The starting design was a 63-residue minibinder modelled against a bacterial FIST domain-containing protein.

Target sequence: MKQLHFQEKYPITVVDIAKTETCFQSAEAIADYFKACIASTPRVSYIAGFDHLAHTKAIGGEIAPGIQAAVNVVFCFGHALPNPQVLAVRPRSIGIADMGDHFVISFMDAPMKPANDAMQAWALALRNA

Starting binder: QNLSYPREKAREAFQLIVDSMRRKGVSEKKIAKARKLLEDYLEGEETISQRKFVEALKILVSN

The two are predicted to dock like this:
């Protein structure tokens, strides 16, 4: 697991998973897995799966070599809307890229430690043992 | 990995992935095996650990 900074400013978590070290063999299977983790967690709600590769193709964008699938799992921590500025940090997204021989799981770190701990635990449990 | 899930939410979430896997042709035998493991872990328990929950999910996606 790597702690990185997107564009040198924004902390992100990146988990690289070889296809040999997981039984989840597609971005769709991994997205379903995250949906199940979300559904199992109190006060956390699934919103949508977003096919980012189809989106980028549809708008004529460039796609980095090796990306075979790209999915965002969009979801929200919390049950309430306590103030308007929470919209700046919600919803959350976990990114899933299929690189052919491995997956790249990535997300922007949340302000709250329990949210980060949950996302990290979900991503790491994709690995066999 | 100290995450745990309430029994009823774990069952609901498990059904979601079962429904997806059934559409992809996963056998009813494999689904029954995975569900039996989940229910065995839930016997007498109000929660299931993430590790045990994921173990049951992995049965559905394994060859």

All structures and binding outcomes described here were computed, not measured.

Binder helix 1 lay along the target helix running from Glu28 to Ser40. Binder helix 3 covered target Tyr33, the loop at Cys23 and Phe24, and a second target helix around Ala121 to Ala125. The binder's first strand reached target Ser40, Pro42 and Trp122. Each mutant was built on, and compared with, the best design up to that point, called the reference.

## Mutant 1

The replacement p.Gln50His changed a helix 3 glutamine that lay against target Ala121 and Trp122 and hydrogen-bonded to the Ala121 backbone. The variant showed better predicted binding and became the reference. His50 kept those contacts, added a hydrogen bond to target Tyr33 and reached Ala125. Its ring probably helped by bridging the two target helices.

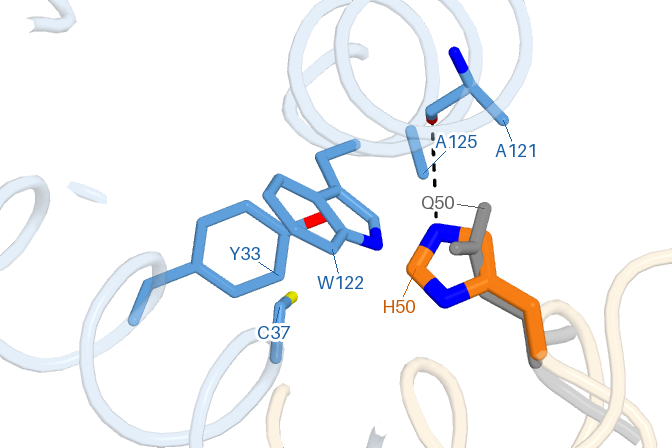
The p.Gln50His site, with the old side chain gray, the new one orange, and target Tyr33, Ala121, Trp122 and Ala125 blue. Each close-up shows one of several predicted models, with close polar atoms joined by dashes; the text goes by what most predictions agree on, which may be fewer bonds.

## Mutant 2

In helix 1, p.Ala13Tyr replaced a methyl group nestled against target Ala36, Ala39 and Ser40. Predicted binding deteriorated sharply, and no reliable pose emerged. The helices probably ran too close together here to admit an aromatic ring.

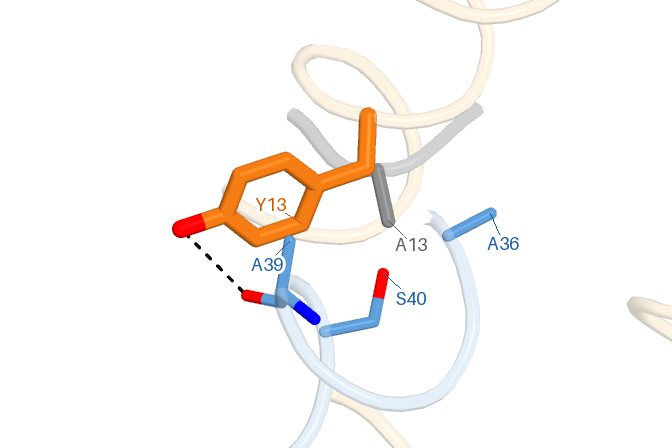
The p.Ala13Tyr site with target Ala36, Ala39 and Ser40.

## Mutant 3

The pair p.Ala13Val/p.Val54Trp altered the same alanine and a helix 3 valine that touched target Tyr33 and Ala125. Computed affinity was greatly reduced. The complex could not be modelled with confidence, and either larger side chain might have crowded the interface.

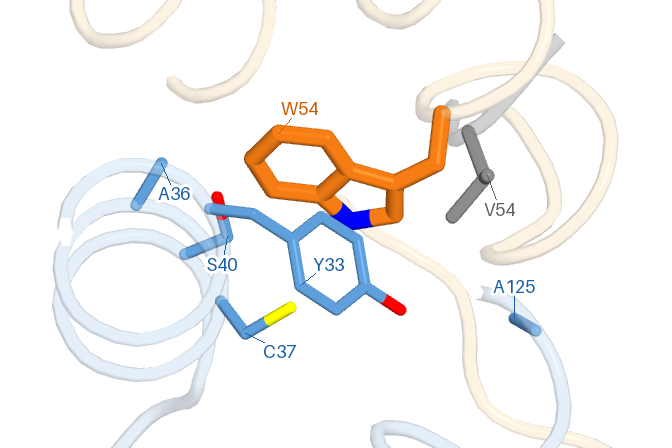
The p.Val54Trp site with target Tyr33, Ala36, Cys37, Ser40 and Ala125.

## Mutant 4

In p.His50Asp/p.Lys58Tyr, the bridging histidine changed along with a helix 3 lysine that rested on target Cys23 and Phe24 and hydrogen-bonded to the backbone of Ala125 and Arg127. The variant showed far poorer predicted binding, with no dependable pose. Aspartate may have been too short to bridge, and tyrosine lacked the positive charge that suits carbonyls at a helix end, but the effects were not separated.

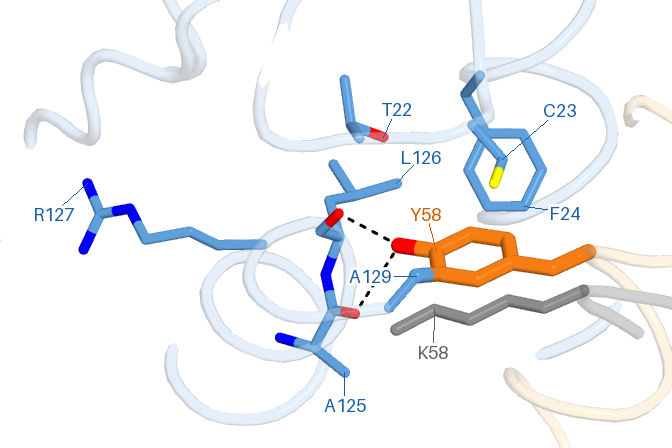
The p.Lys58Tyr site with target Cys23, Phe24, Ala125 and Arg127.

## Mutant 5

The replacements p.Tyr5Arg/p.Lys24Tyr affected the strand and helix 1. Binder Tyr5 had touched target Ser40 and hydrogen-bonded to Trp122, while binder Lys24 had formed salt bridges with target Glu28 and Asp32. Modelled binding deteriorated severely, and the binder's placement was uncertain. Losing either the ring or the charge pairing could have been responsible.

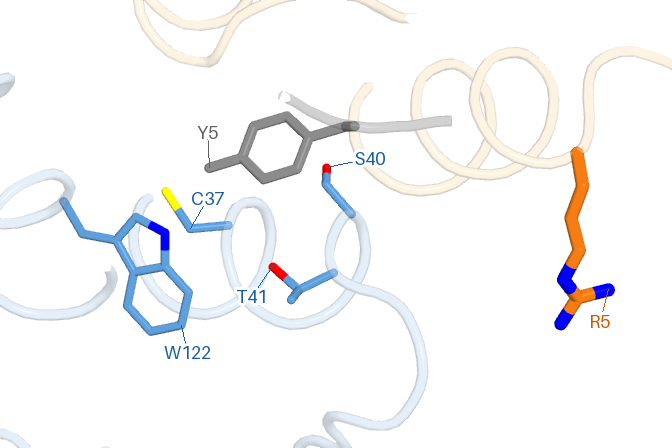
The p.Tyr5Arg site, with the variant laid onto the earlier pose, beside target Ser40, Thr41 and Trp122.

## Mutant 6

Here p.Val54Trp was tested alone, at the valine touching target Tyr33 and Ala125. Predicted affinity fell steeply, and no trustworthy pose was found. The indole was probably too bulky for the space. Because this replacement was so damaging by itself, mutant 3 said little about valine at binder position 13.

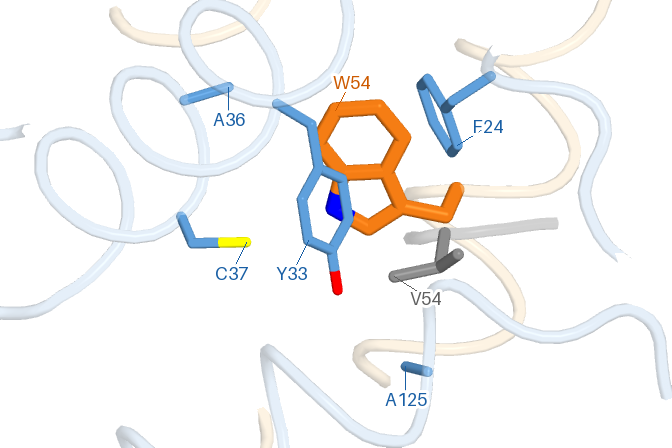
The p.Val54Trp site with target Phe24, Tyr33 and Ala125.

## Mutant 7

The pair p.Lys24Glu/p.Phe53Arg reversed the charge facing target Glu28 and Asp32 and replaced a helix 3 ring resting on target Ala36. The variant showed much poorer computed binding and gave no reliable complex. Repulsion between carboxylates and burial of an arginine were both plausible causes.

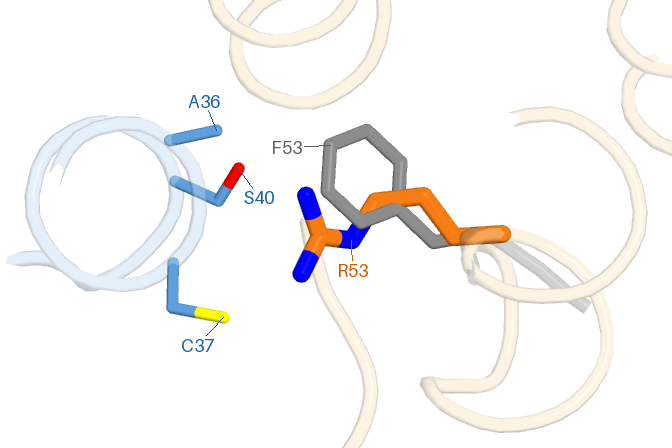
The p.Phe53Arg site with target Ala36, Cys37 and Ser40.

## Mutant 8

In helix 1, p.Ala13Gly/p.Leu16Tyr changed the alanine against target Ala36, Ala39 and Ser40 and a leucine that only grazed Ala39. Predicted binding improved, and both replacements entered the reference.

Binder Tyr16 lay against target Asp32 and Lys35 and hydrogen-bonded to Asp32. Gly13 made little contact, but binder Lys9 gained hydrogen bonds to target Ala39 and Ser40, while binder Phe53 left target Ala36. Removing the methyl may have let helix 1 settle closer, although neither replacement was tested alone.

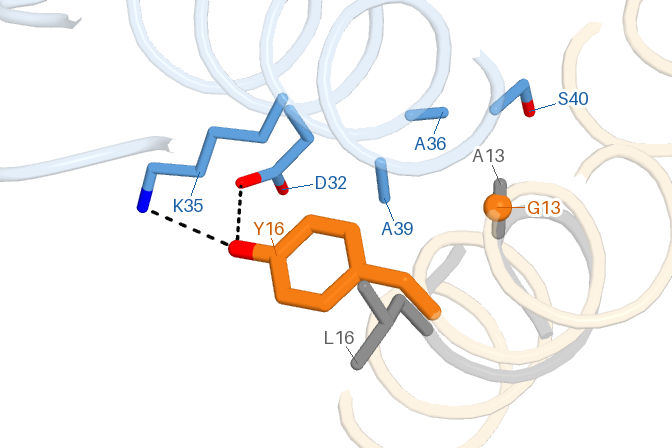
The p.Ala13Gly/p.Leu16Tyr sites with target Asp32, Lys35, Ala36, Ala39 and Ser40.

## Mutant 9

The pair p.Tyr5Ser/p.Ser20His replaced the tyrosine at target Ser40 and Trp122 and a helix 1 serine hydrogen-bonded to target Asp32. Expected affinity was greatly reduced. His20 kept that bond, but Ser5 found no lasting contact. Binder Pro6 left target Pro42, and hydrogen bonds from binder Lys9 and His50 to target Ser40 and Ala121, respectively, disappeared. This pointed to the strand as the likelier source of the loss.

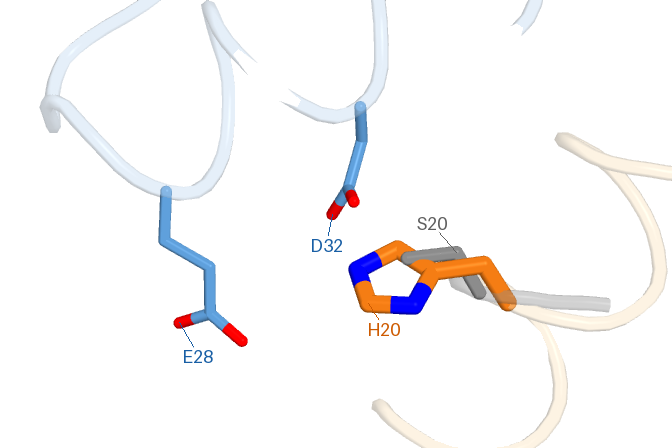
The p.Ser20His site with target Glu28 and Asp32.

## Mutant 10

In p.Gly13Ile/p.Tyr16His, the glycine facing target Ala36, Ala39 and Ser40 changed together with the tyrosine on target Asp32 and Lys35. The variant showed far poorer predicted binding and could not be placed reliably. Crowding by isoleucine would fit mutant 2, though the histidine may have contributed.

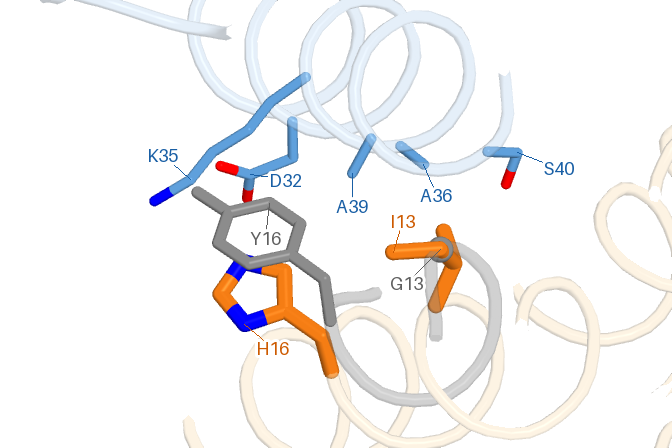
The p.Gly13Ile/p.Tyr16His sites with target Asp32, Lys35, Ala36, Ala39 and Ser40.

## Mutant 11

The pair p.Tyr16Leu/p.Ile17Phe removed the tyrosine on target Asp32 and Lys35 and replaced a helix 1 isoleucine that only brushed target Asp32, Tyr33 and Ala36. Modelled binding improved, and this mutant became the reference.

Phe17 packed against all three residues and target Phe24, while Leu16 still touched target Lys35. Binder Phe53 regained target Ala36, and binder Ser20 traded its hydrogen bond to target Asp32 for simple packing. The new ring probably filled a loosely occupied space, outweighing the hydrogen bonds given up.

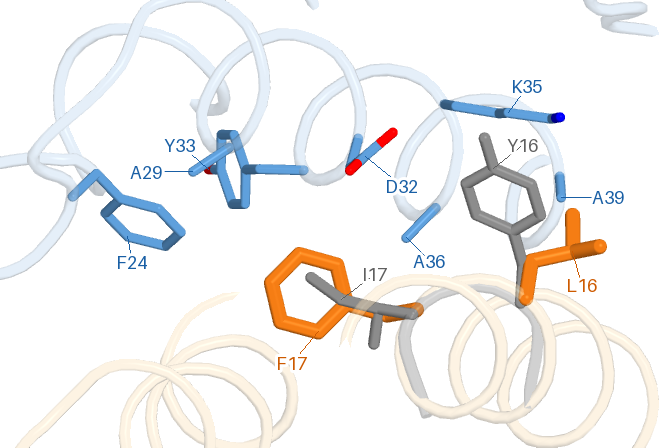
The p.Tyr16Leu/p.Ile17Phe sites with target Phe24, Asp32, Tyr33, Lys35 and Ala36.

## Mutant 12

With p.Gly13Ala/p.Leu16Phe, a methyl returned where glycine had skimmed target Ala36, Ala39 and Ser40, and the leucine on target Lys35 became aromatic. Computed affinity was reduced. Ala13 made fuller contact and Phe16 stayed on Lys35, but binder Lys9 lost its hydrogen bonds to target Ala39 and Ser40, and binder Phe17 left target Phe24. The Lys9 change reversed that of mutant 8, suggesting that even a methyl held the helices apart.

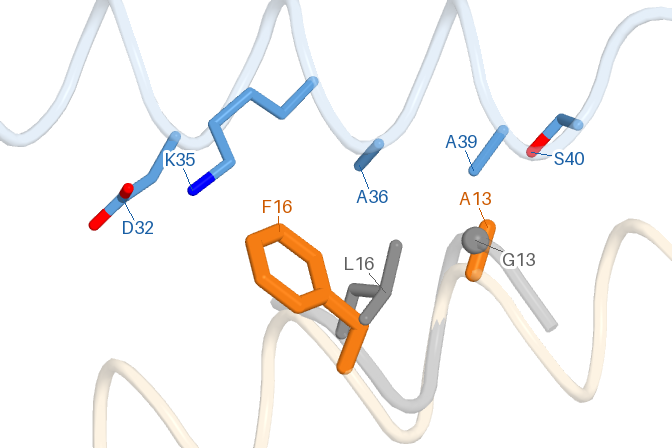
The p.Gly13Ala/p.Leu16Phe sites with target Lys35, Ala36, Ala39 and Ser40.

## Mutant 13

The replacements p.Tyr5Gln/p.Glu12Tyr changed the tyrosine at target Ser40 and Trp122 and a helix 1 glutamate that scarcely reached target Ala39. The variant showed poorer predicted binding. Tyr12 settled on Ala39, but Gln5 had no stable partner, and binder Pro6, Lys9 and His50 lost the same contacts as in mutant 9. The added packing apparently could not make up for a loosened strand.

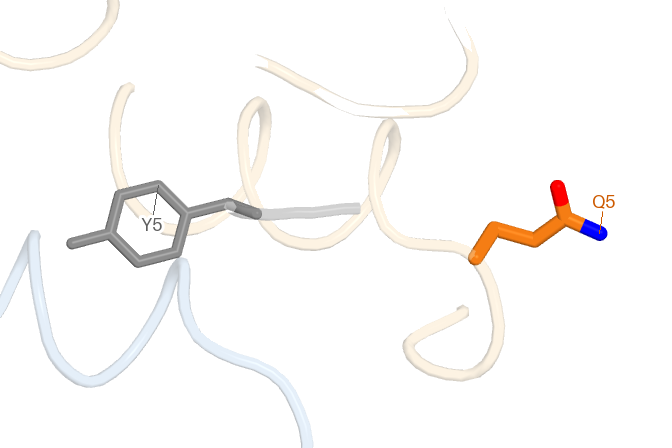
The p.Tyr5Gln site, with the old binder laid onto the new pose and no target residue near enough to draw.

## Mutant 14

The single replacement p.Tyr5Asn put a short amide in place of the ring contacting target Ser40 and Trp122. Predicted binding deteriorated sharply. Asn5 did not engage the target steadily, and the losses at binder Pro6, Lys9 and His50 recurred. With nothing else changed, this suggested that Tyr5 supported contacts well beyond its own.

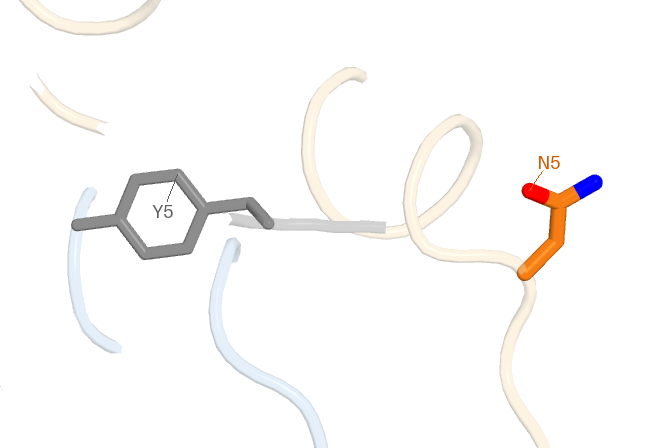
The p.Tyr5Asn site, with the old binder overlaid on the new pose and no target residue within drawing range.

## Mutant 15

In p.Phe17Leu/p.Ser20Arg, the ring spanning target Phe24, Asp32, Tyr33 and Ala36 was replaced along with the serine against Asp32. Expected affinity was essentially unchanged, and the reference was kept. Leu17 retained only Asp32, while Arg20 formed salt bridges with target Glu28 and Asp32. Charge pairing may have offset the lost packing.

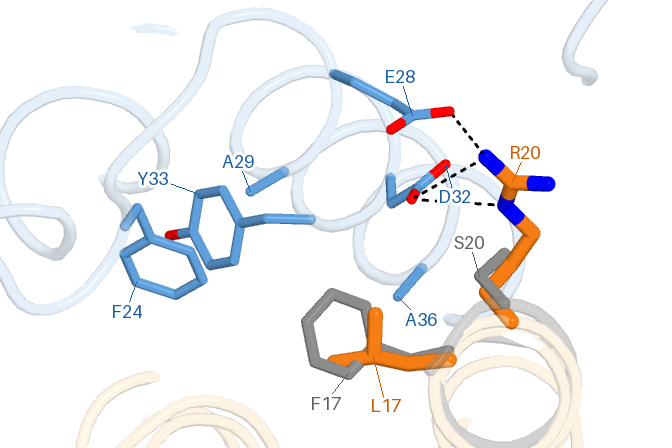
The p.Phe17Leu/p.Ser20Arg sites with target Phe24, Glu28, Asp32, Tyr33 and Ala36.

## Mutant 16

In helix 1, p.Lys9Leu replaced a lysine that touched target Ser40 and hydrogen-bonded to it and to the Ala39 backbone. The variant showed about the same predicted binding and was not carried forward. Leu9 lost the Ala39 bond, kept the Ser40 bond through its own backbone and reached target Pro42, apparently an even exchange.

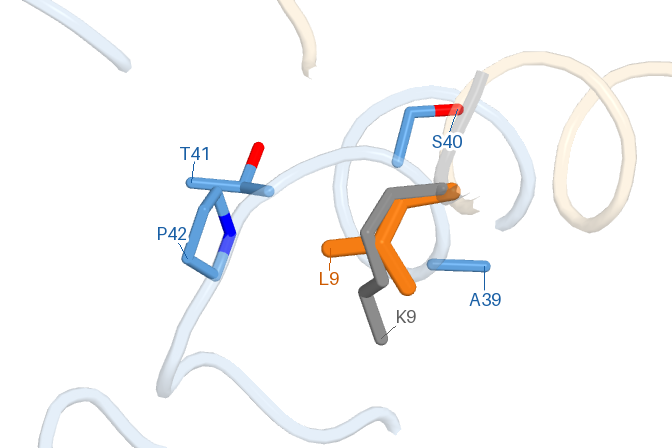
The p.Lys9Leu site with target Ala39, Ser40 and Pro42.

## Mutant 17

The pair p.Phe17Lys/p.Lys24Asn changed the ring on target Phe24, Asp32, Tyr33 and Ala36 and the lysine paired with target Glu28 and Asp32. Computed binding deteriorated. Lys17 touched Asp32 and hydrogen-bonded to the backbone of target Ala29, while Asn24 made no persistent contact. Unlike mutant 15, this one lost both aromatic packing and salt bridges, which probably explained the difference.

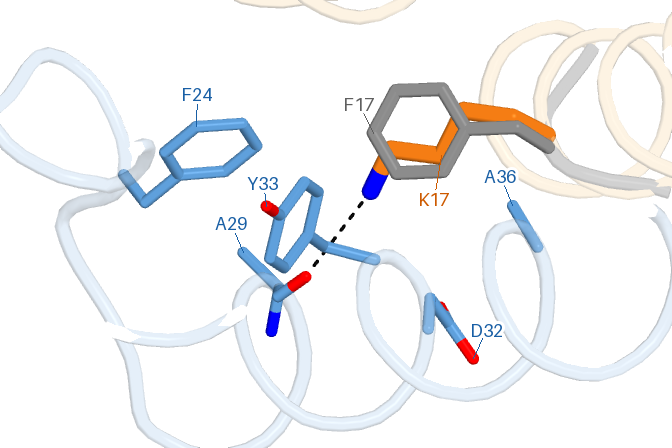
The p.Phe17Lys site with target Phe24, Ala29, Asp32, Tyr33 and Ala36.

## Mutant 18

The replacements p.Tyr5His/p.Lys58Arg altered the tyrosine at target Ser40 and Trp122 and the lysine contacting target Cys23, Phe24, Ala125 and Arg127. Predicted affinity was about the same, so the reference stood. Arg58 reproduced the lysine's contacts, and His5 lay on Ser40 and hydrogen-bonded to its backbone. Binder His50 lost some contacts while Leu3, Phe53 and Val54 gained others. A ring at position 5 seemed to matter more than the bond to target Trp122.

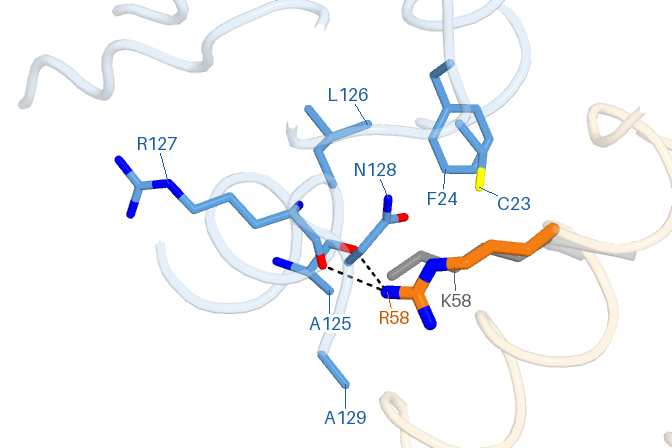
The p.Lys58Arg site with target Cys23, Phe24, Ala125 and Arg127.

## The resulting design

Mutant 11 was the best overall, with far better predicted binding than the start. It carried p.Ala13Gly/p.Ile17Phe/p.Gln50His, position 16 having returned to leucine.

Final binder: QNLSYPREKAREGFQLFVDSMRRKGVSEKKIAKARKLLEDYLEGEETISHRKFVEALKILVSN

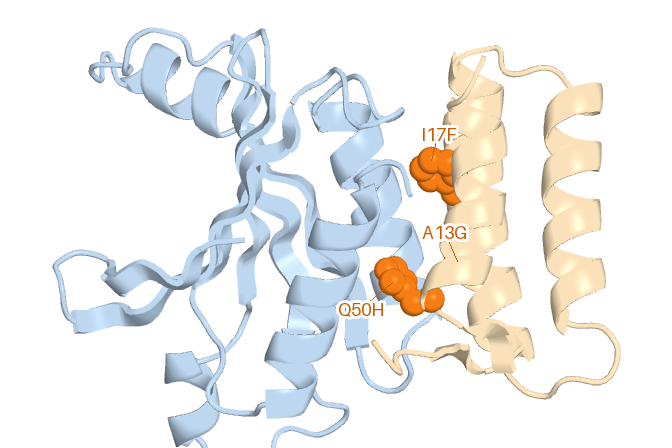
The whole final complex, with the target pale blue, the binder pale orange and the side chains that differ from the start as orange spheres.

The predictions favored three rings on the binder: tyrosine, or perhaps histidine, at position 5 against target Ser40; phenylalanine at 17 against target Phe24 and Tyr33; and histidine at 50 between target Tyr33 and Ala121. They also favored small side chains where the chains ran close, with glycine at binder position 13 and valine rather than tryptophan at 54. The better designs kept a positive charge at binder position 24, facing target Glu28 and Asp32, and lysine or arginine at 58, facing the target backbone at Ala125 and Arg127. Binder positions 9, 16 and 20 appeared more permissive.

The clearest things to avoid were bulk at binder positions 13 and 54 and a short polar side chain at 5. Removing the positive charge at 24 or 58, or introducing aspartate at 50 or arginine at 53, also accompanied poorer predicted binding, although these were tested only in pairs.